Mutations of a minibinder against the glutathione import ATP-binding protein GsiA

The target was the glutathione import ATP-binding protein GsiA.

Target sequence: MSMIKLQDVSVSHRHGYELRTVVHDVSLTIEPGECFGLVGPSGCGKSSLLWVMAGLNPHWQGNMQLAGHQAQPGKDFTGDLRREVQMVFQDPYASLHPRHRLRRTLAEPLKLLKRDNINERIDRGFQHVGLDPALADRYPHQLSGGQRQRVAIVRALLLEPKVLLLDEPTSALDMSVQAEILNLLNELKQRDKLTMILVSHDPDVIDHMCDRAARMAAGRIVS

Starting binder sequence: MKYLDFLKKELDEEDFQEFKHQHVSIFRLIEDAEELGNEEYLEEIVEDYDELFEEYLEKLEAQQ

Co-folded model of the target and the binder:
Amino acid sequence: MSMIKLQDVSVSHRHGYELRTVVHDVSLTIEPGECFGLVGPSGCGKSSLLWVMAGLNPHWQGNMQLAGHQAQPGKDFTGDLRREVQMVFQDPYASLHPRHRLRRTLAEPLKLLKRDNINERIDRGFQHVGLDPALADRYPHQLSGGQRQRVAIVRALLLEPKVLLLDEPTSALDMSVQAEILNLLNELKQRDKLTMILVSHDPDVIDHMCDRAARMAAGRIVS
Amino acid sequence: MKYLDFLKKELDEEDFQEFKHQHVSIFRLIEDAEELGNEEYLEEIVEDYDELFEEYLEKLEAQQ
């Protein structure tokens, strides 16, 4: 049974008053516990596809099933589908409030869903990614880039998703920090039984991280 | 009027997408709060992020 199933998925972006298709007829399946890679040059459509899978762009067509849920074109994801699929962005500030202590930002999704033991969940999340829980009382600018990305990973995992979408998660980090984050993501895949899709322009990252991969060019899967 | 509709009214499409890309978490939280009907928490989220929106508007004006 597939964790992710795309059938003839096309993605569009708004350009002026019209939509332009940037991803064309992508079909793929990803099995539970698998890390699937999409490699290709900047602008090839790989991040655009990932954003659709995250529910961040409603302008798509085709059939998309994620974590056992059917997604609907033209609508943002809600409910269990949104919670089961989480994303780690290239820039951790996409998921961290720059002027709040980290604990406050990380509590947001937990408070919204009225989860209990919020502070304990956050502390365990920090430990889970190899960070001292005391760092939760700091602001993002007081952390290194690698530490900020580890916190962004905590935020993505607090709701215990089945699917983790990785959008160039290490491309803004220097090489030694990049290796640490990739090794962490591999460890988390095993421990949390995550299914992952990783987009990267770097084939070495894909070769290191992914069980299977496809190449993307000009909005299409080409190999 | 939903808060996201207000933002789209204040920004053209390109600027709206840029602001959304910089602060993806606010959009997910707002959408979740609206789905759940949690109006009190929605007001808290909006207040927490209004400063970032005003800062973004100031940056746009300075670039002209």

All structures were predicted, and each mutation's effect was judged from a computed score for the interface rather than measured.

The first candidate changed binder Leu29 to Trp and Leu36 to Phe. In the starting sequence, which served as the working design, Leu29 packed against target Glu108 and Pro109, and Leu36 against target Leu112. The pair was predicted to be very harmful and was discarded. No reliable binding pose emerged, perhaps because one or both aromatic rings were too bulky.

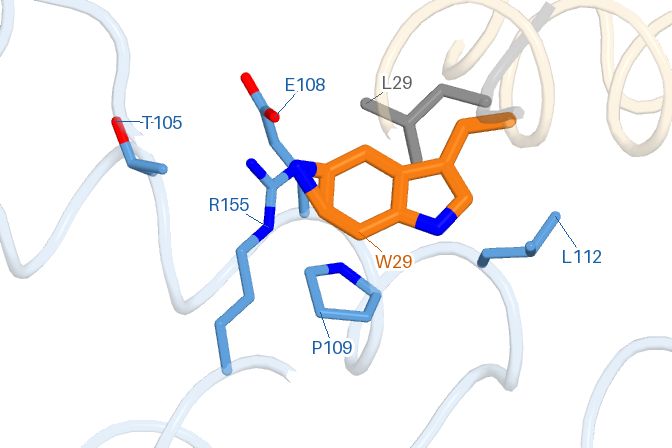
Binder Leu29 to Trp near target Glu108, Pro109 and Leu112, with the old side chain gray, the new one orange and target residues blue. Each close-up shows one of several predicted models, with close polar atoms joined by dashes; the discussion ignores those that don't recur across predictions.

Binder Leu29 to Gln altered only the contact with target Glu108 and Pro109. This candidate was far inferior by the score and could not be placed with confidence. Glutamine is close to leucine in size but polar, suggesting that the site needed a nonpolar side chain.

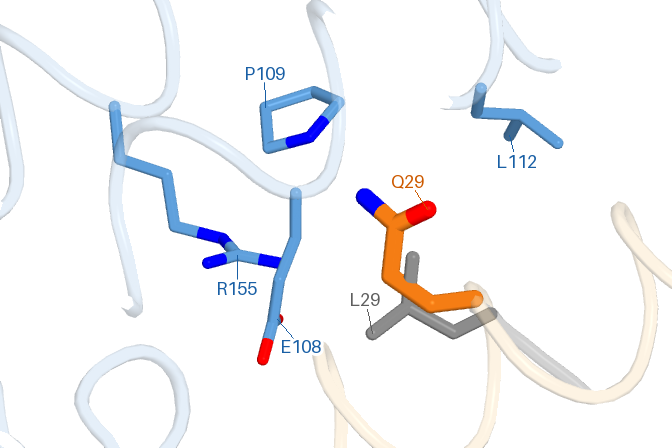
Binder Leu29 to Gln near target Glu108, Pro109, Leu112 and Arg155.

Binder Arg28 to Trp was combined with Glu31 to Asn. Arg28 hydrogen-bonded to the backbone of target Ala54 and Arg82 and packed on Leu56, but lay near Arg82's like charge. Glu31 formed a salt bridge with target Arg82 while sitting near the acidic Asp76. The pair was predicted to be harmless, without improvement, and was not kept. Trp28 retained the Ala54 bond and packed on target Leu56, Arg82 and Phe89, while Asn31 only grazed Asp76. Relief of charge repulsion may have offset the lost bonds, which included one from binder Ser25 to target Arg155.

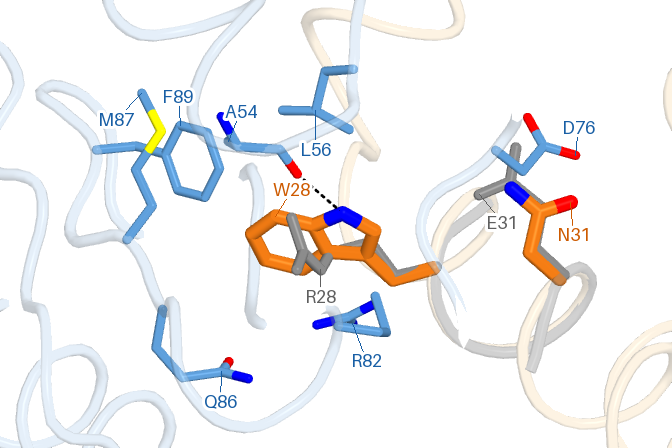
Binder Arg28 to Trp and Glu31 to Asn near target Ala54, Leu56, Asp76, Arg82 and Phe89.

Binder Leu4 to Ile affected a first-helix residue with no stable target contact. It was predicted to be neutral and was not adopted. Ile4 also stayed clear of the target, which probably explained the indifference.

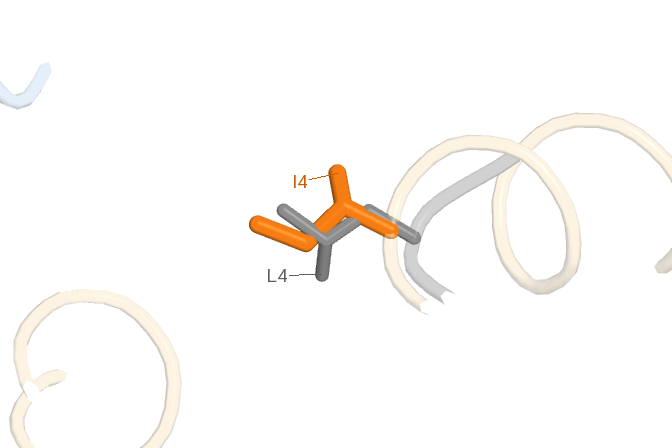
Binder Leu4 to Ile, with no target residue close enough to be drawn.

The next candidate carried binder Lys20 to Phe and Glu51 to Asp. Lys20 hydrogen-bonded to the backbone of target Leu56, and Glu51 formed a salt bridge with target Arg99. It proved inferior by the score. Phe20 packed on target Trp51 and Leu56 but could not supply the hydrogen bond, and the shorter Asp51 hardly reached target His97 and Arg99. Binder Val24 lost its packing on target Ala94, and binder Arg28 its bond to Ala54. Either mutation could have been responsible.

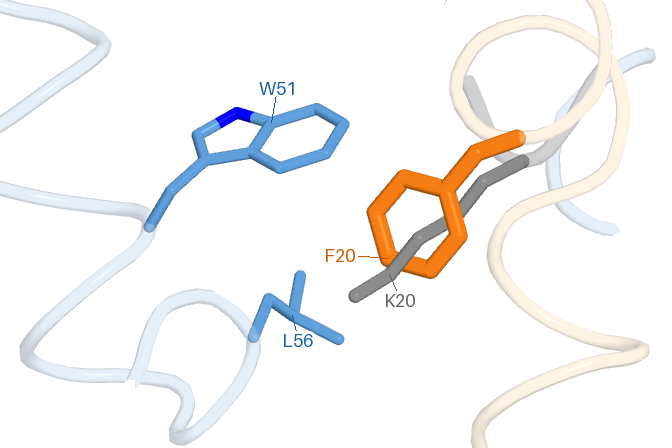
Binder Lys20 to Phe near target Trp51 and Leu56.

Binder Glu13 to Gln and Lys20 to Ser replaced residues that, respectively, packed on target Arg14 and bonded to the target Leu56 backbone. Together they were predicted to be harmful. Gln13 added a hydrogen bond to Arg14 and binder Leu29 reached target Leu112, but Ser20 made no lasting contact, and binder Val24 again lost its packing on Ala94. The loss of lysine's long reach was a plausible, though unisolated, cause.

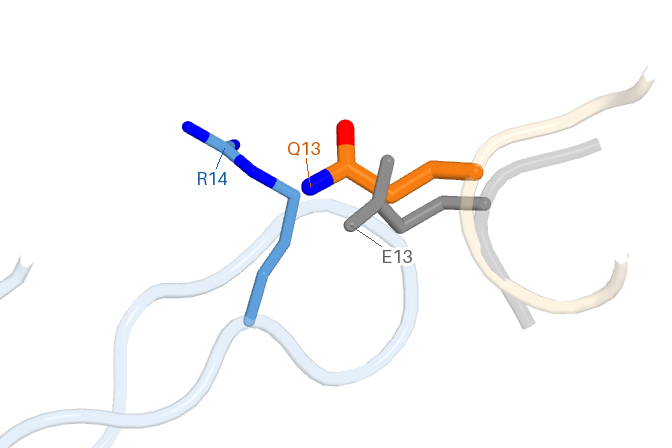
Binder Glu13 to Gln beside target Arg14.

Binder His21 to Leu was paired with Glu35 to Tyr. His21 rested on target Trp51, while Glu35 packed on target Thr78 and hydrogen-bonded to the Gly79 backbone. The score rated this candidate inferior. Both new residues kept their packing partners, and binder Glu13 gained a salt bridge with target Arg14. However, the Gly79 bond disappeared, as did binder Val24's packing on Ala94 and binder Arg28's bond to Arg82, suggesting a looser overall fit.

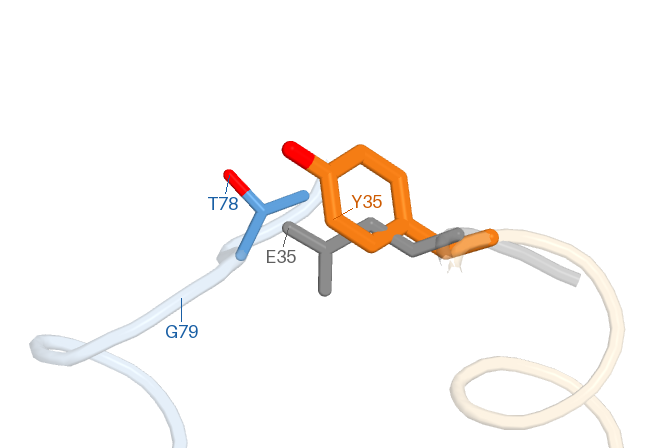
Binder Glu35 to Tyr near target Thr78 and Gly79.

Binder Glu35 to Ile, at the contact with target Thr78 and Gly79, accompanied Leu52 to Asn, where leucine packed on target His97 and Pro98. The combination was predicted to be severely harmful, and its pose was uncertain. Isoleucine cannot hydrogen-bond through its side chain and asparagine offers little nonpolar surface, so either could have weakened the modelled interface.

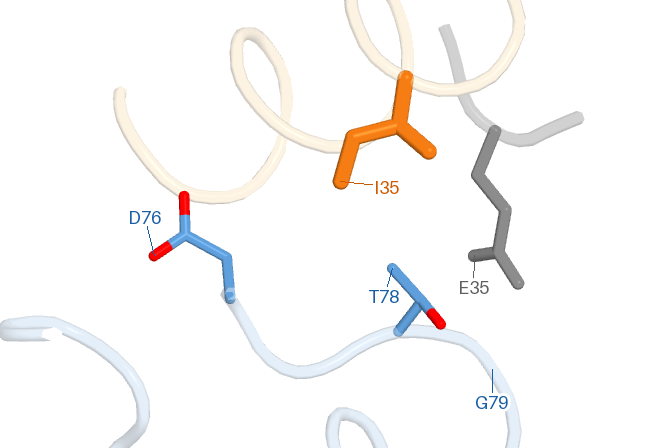
Binder Glu35 to Ile, laid onto the earlier design's pose, near target Asp76, Thr78 and Gly79.

Binder Arg28 to Leu and Leu29 to Lys changed neighbors in the third helix, the former contacting target Ala54, Leu56 and Arg82, the latter Glu108 and Pro109. By the score the result was far inferior, with no dependable pose. Since glutamine at position 29 had been damaging alone, the charged lysine was the likelier cause, despite the acidic Glu108 nearby.

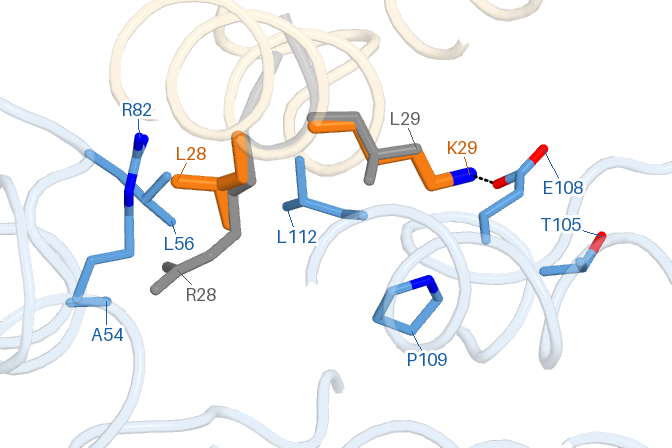
Binder Arg28 to Leu and Leu29 to Lys near target Leu56, Arg82, Glu108 and Pro109.

Binder Glu51 to Trp replaced a salt-bridge partner of target Arg99. The mutation was predicted to be very harmful. The binder had no well-defined placement, possibly because a bulky, uncharged ring suited this basic target loop poorly.

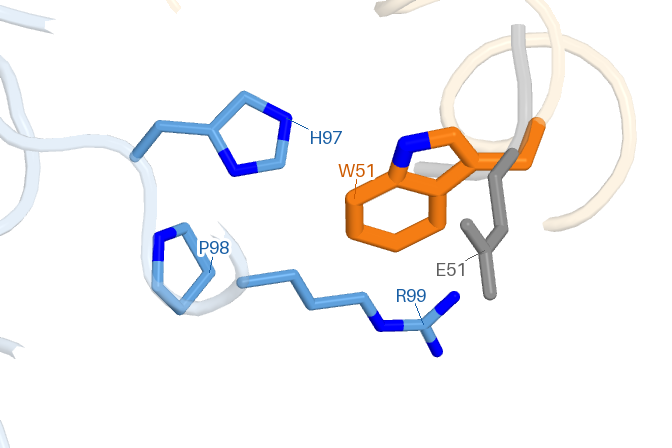
Binder Glu51 to Trp near target His97, Pro98 and Arg99.

Another candidate joined binder Ala33 to Phe with Tyr49 to Asn. Ala33 only brushed target Leu112, whereas Tyr49 packed on target His97 and Glu108 and hydrogen-bonded to the latter. It was far inferior by the score and yielded no trustworthy complex. Asparagine was probably too short to replace tyrosine, although crowding by Phe33 could also have contributed.

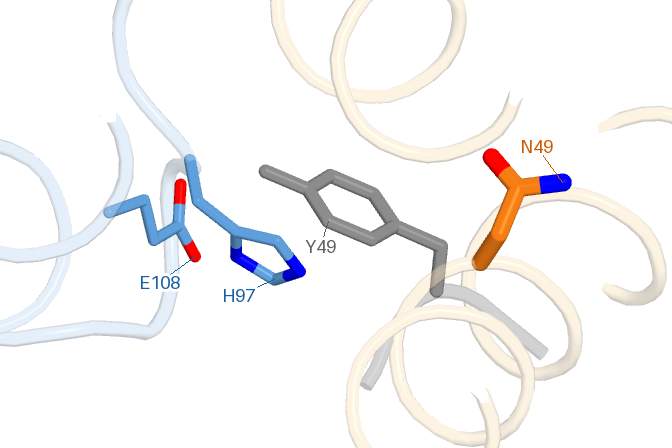
Binder Tyr49 to Asn near target His97 and Glu108.

Binder Asp32 to Lys was tested with Glu35 to Tyr. Asp32 formed a salt bridge with target Arg82 and packed on it and Leu112, while Glu35 contacted target Thr78 and Gly79. The predicted harm was large, and no convincing pose was found. Tyr35 had appeared earlier with a milder loss, so repulsion between Lys32 and target Arg82 was the leading explanation.

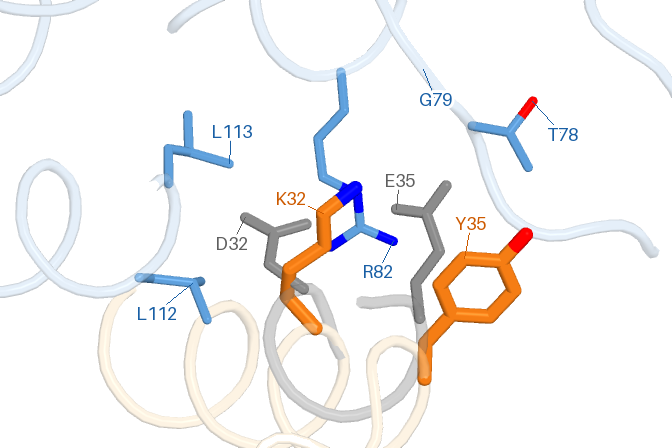
Binder Asp32 to Lys and Glu35 to Tyr near target Thr78, Gly79, Arg82 and Leu112.

Binder Arg28 to Gln replaced the arginine that packed on target Leu56 and bonded to the Ala54 and Arg82 backbone. This candidate was superior by the score and became the working design. Gln28 packed on Leu56 and Arg82 without those hydrogen bonds. Binder Ile45 gained packing on target Glu108, while binder Glu35 lost its Gly79 bond. Removing a positive charge beside target Arg82 probably outweighed the losses. Tryptophan had also removed it, but in a candidate lacking Glu31's salt bridge.

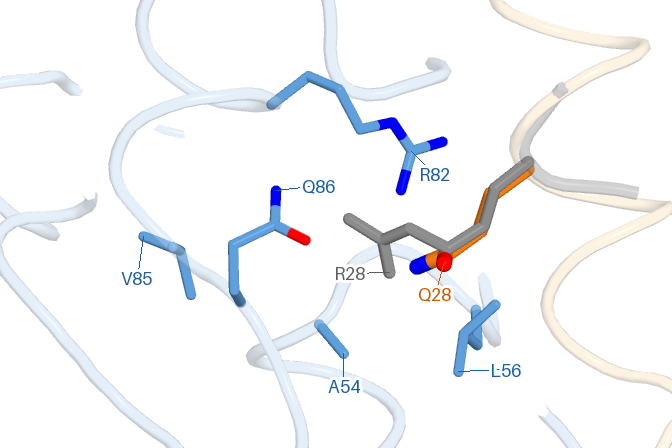
Binder Arg28 to Gln near target Ala54, Leu56 and Arg82.

Binder Val24 to Leu enlarged a residue that nestled among target Trp51, Leu56, Phe89 and Ala94 and shared a backbone hydrogen bond with Ala94. It was far inferior to the working design by the score. Leu24 kept all these contacts, and the lost bond from binder Ser25 to target Arg155 had vanished earlier without a net penalty. The contacts thus left the result unexplained, though the pocket may have fitted valine's shape better.

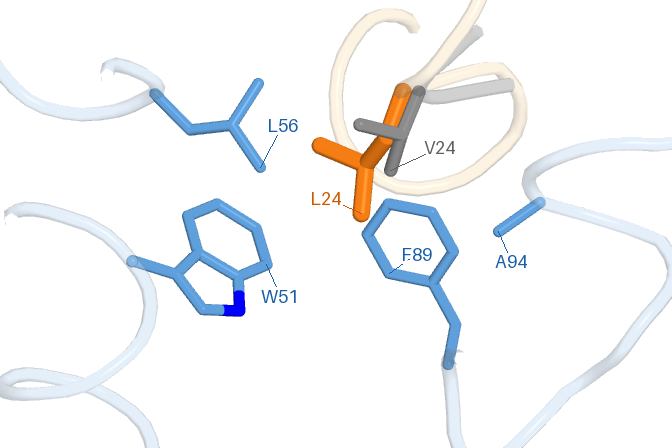
Binder Val24 to Leu among target Trp51, Leu56, Phe89 and Ala94.

Binder Asp48 to Phe came with Tyr49 to Leu. Asp48 formed a salt bridge with target Arg104, a backbone hydrogen bond with His97 and packing with His100, though it lay near the like charge of Glu108. Tyr49 contacted target His97 and Glu108. The pair was predicted to be highly harmful, leaving the pose unresolved. Nonpolar side chains could supply neither the salt bridge nor tyrosine's hydrogen bond, a likely reason.

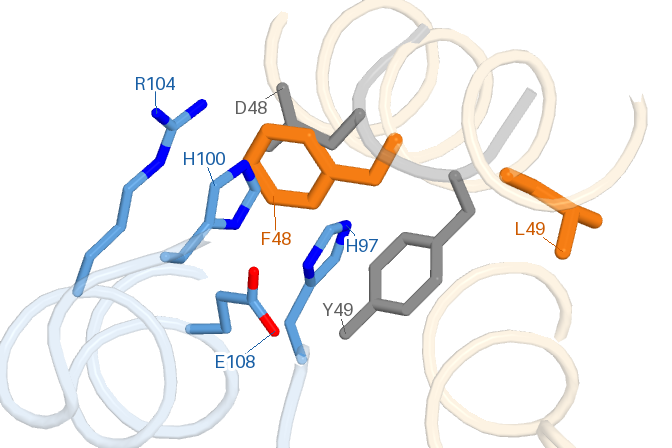
Binder Asp48 to Phe and Tyr49 to Leu near target His97, His100, Arg104 and Glu108.

Binder Leu36 to Asn altered the residue lying against target Leu112. The candidate was inferior by the score. Asn36 scarcely met Leu112, and binder Ile45 and Tyr49 stopped packing on target Glu108. The nonpolar leucine contact apparently helped seat the neighboring helix too.

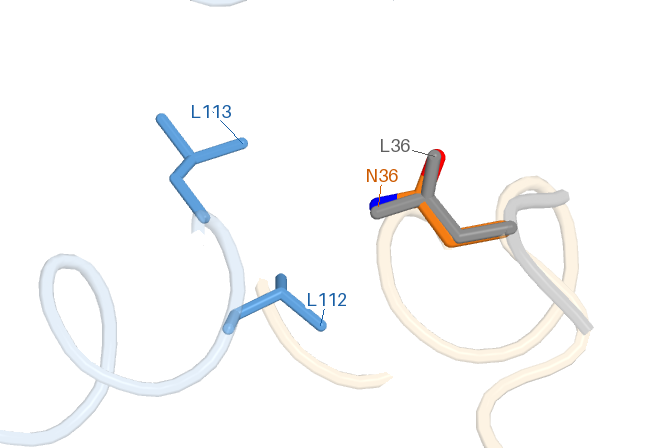
Binder Leu36 to Asn near target Leu112 and Leu113.

Binder Glu31 to His was combined with Tyr41 to Phe. Glu31 paired with target Arg82 but lay near Asp76, while Tyr41 packed on target Glu108, Lys111 and Leu112 and bonded to the Glu108 backbone. The pair was predicted to be helpful and entered the working design. His31 gave up the salt bridge to pack on and hydrogen-bond with Asp76. Phe41 kept the packing without the hydroxyl bond, and binder Asn38 gained a hydrogen bond to the target Leu112 backbone. Turning repulsion into a bond at Asp76 may have helped, but neither mutation was tested alone.

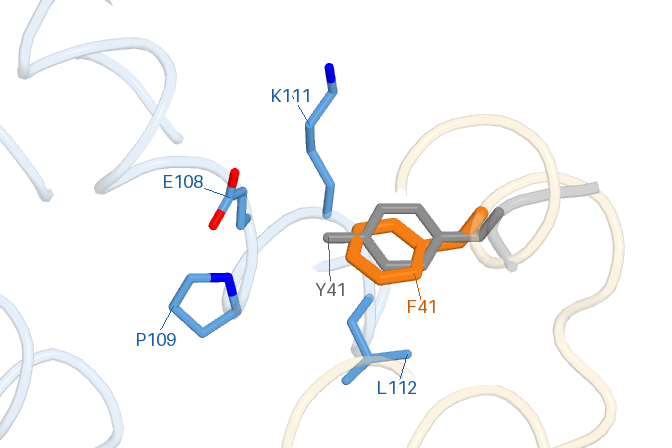
Binder Tyr41 to Phe near target Glu108, Pro109, Lys111 and Leu112.

That candidate was the best overall, carrying Arg28 to Gln, Glu31 to His and Tyr41 to Phe. It was far superior to the starting design by the score, and its interface was confidently predicted.

Final binder sequence: MKYLDFLKKELDEEDFQEFKHQHVSIFQLIHDAEELGNEEFLEEIVEDYDELFEEYLEKLEAQQ

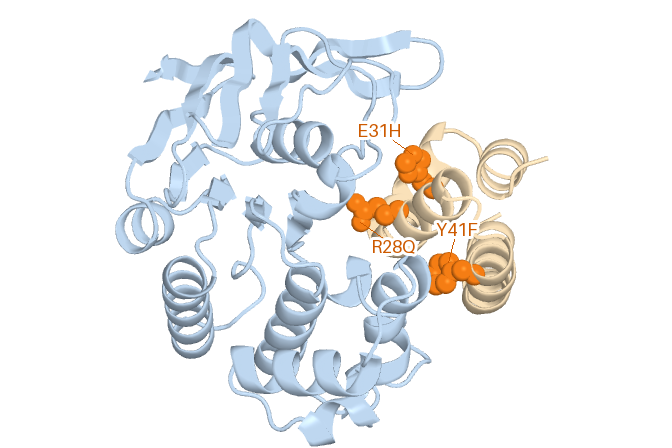
The final complex, with the target pale blue, the binder pale orange and side chains that differ from the start as orange spheres.

The predictions favored closely fitted nonpolar residues on the binder's third helix: Val24 in the pocket of target Trp51, Leu56, Phe89 and Ala94, Leu29 against target Glu108, and Leu36 against target Leu112. Leucine at 24 and polar residues at 29 or 36 were disfavored. Near target Arg82 and Asp76, they favored neutral Gln28 and, on evidence from paired mutations, acidic Asp32 and hydrogen-bonding His31. Positive charge beside Arg82 appeared best avoided.

On the binder's fourth helix, the favored design placed aromatic Phe41 on target Lys111 and Leu112, Tyr49 on His97 and Glu108, and Leu52 on His97 and Pro98. Acidic Asp48 and Glu55 met target Arg104 and Arg99, while in the second helix the long Lys20 reached the target Leu56 backbone. These positions were tested only in pairs or not at all, so their requirements were less certain. Tryptophan at binder position 51 was strongly disfavored, although Glu51 no longer showed its salt bridge in the final model.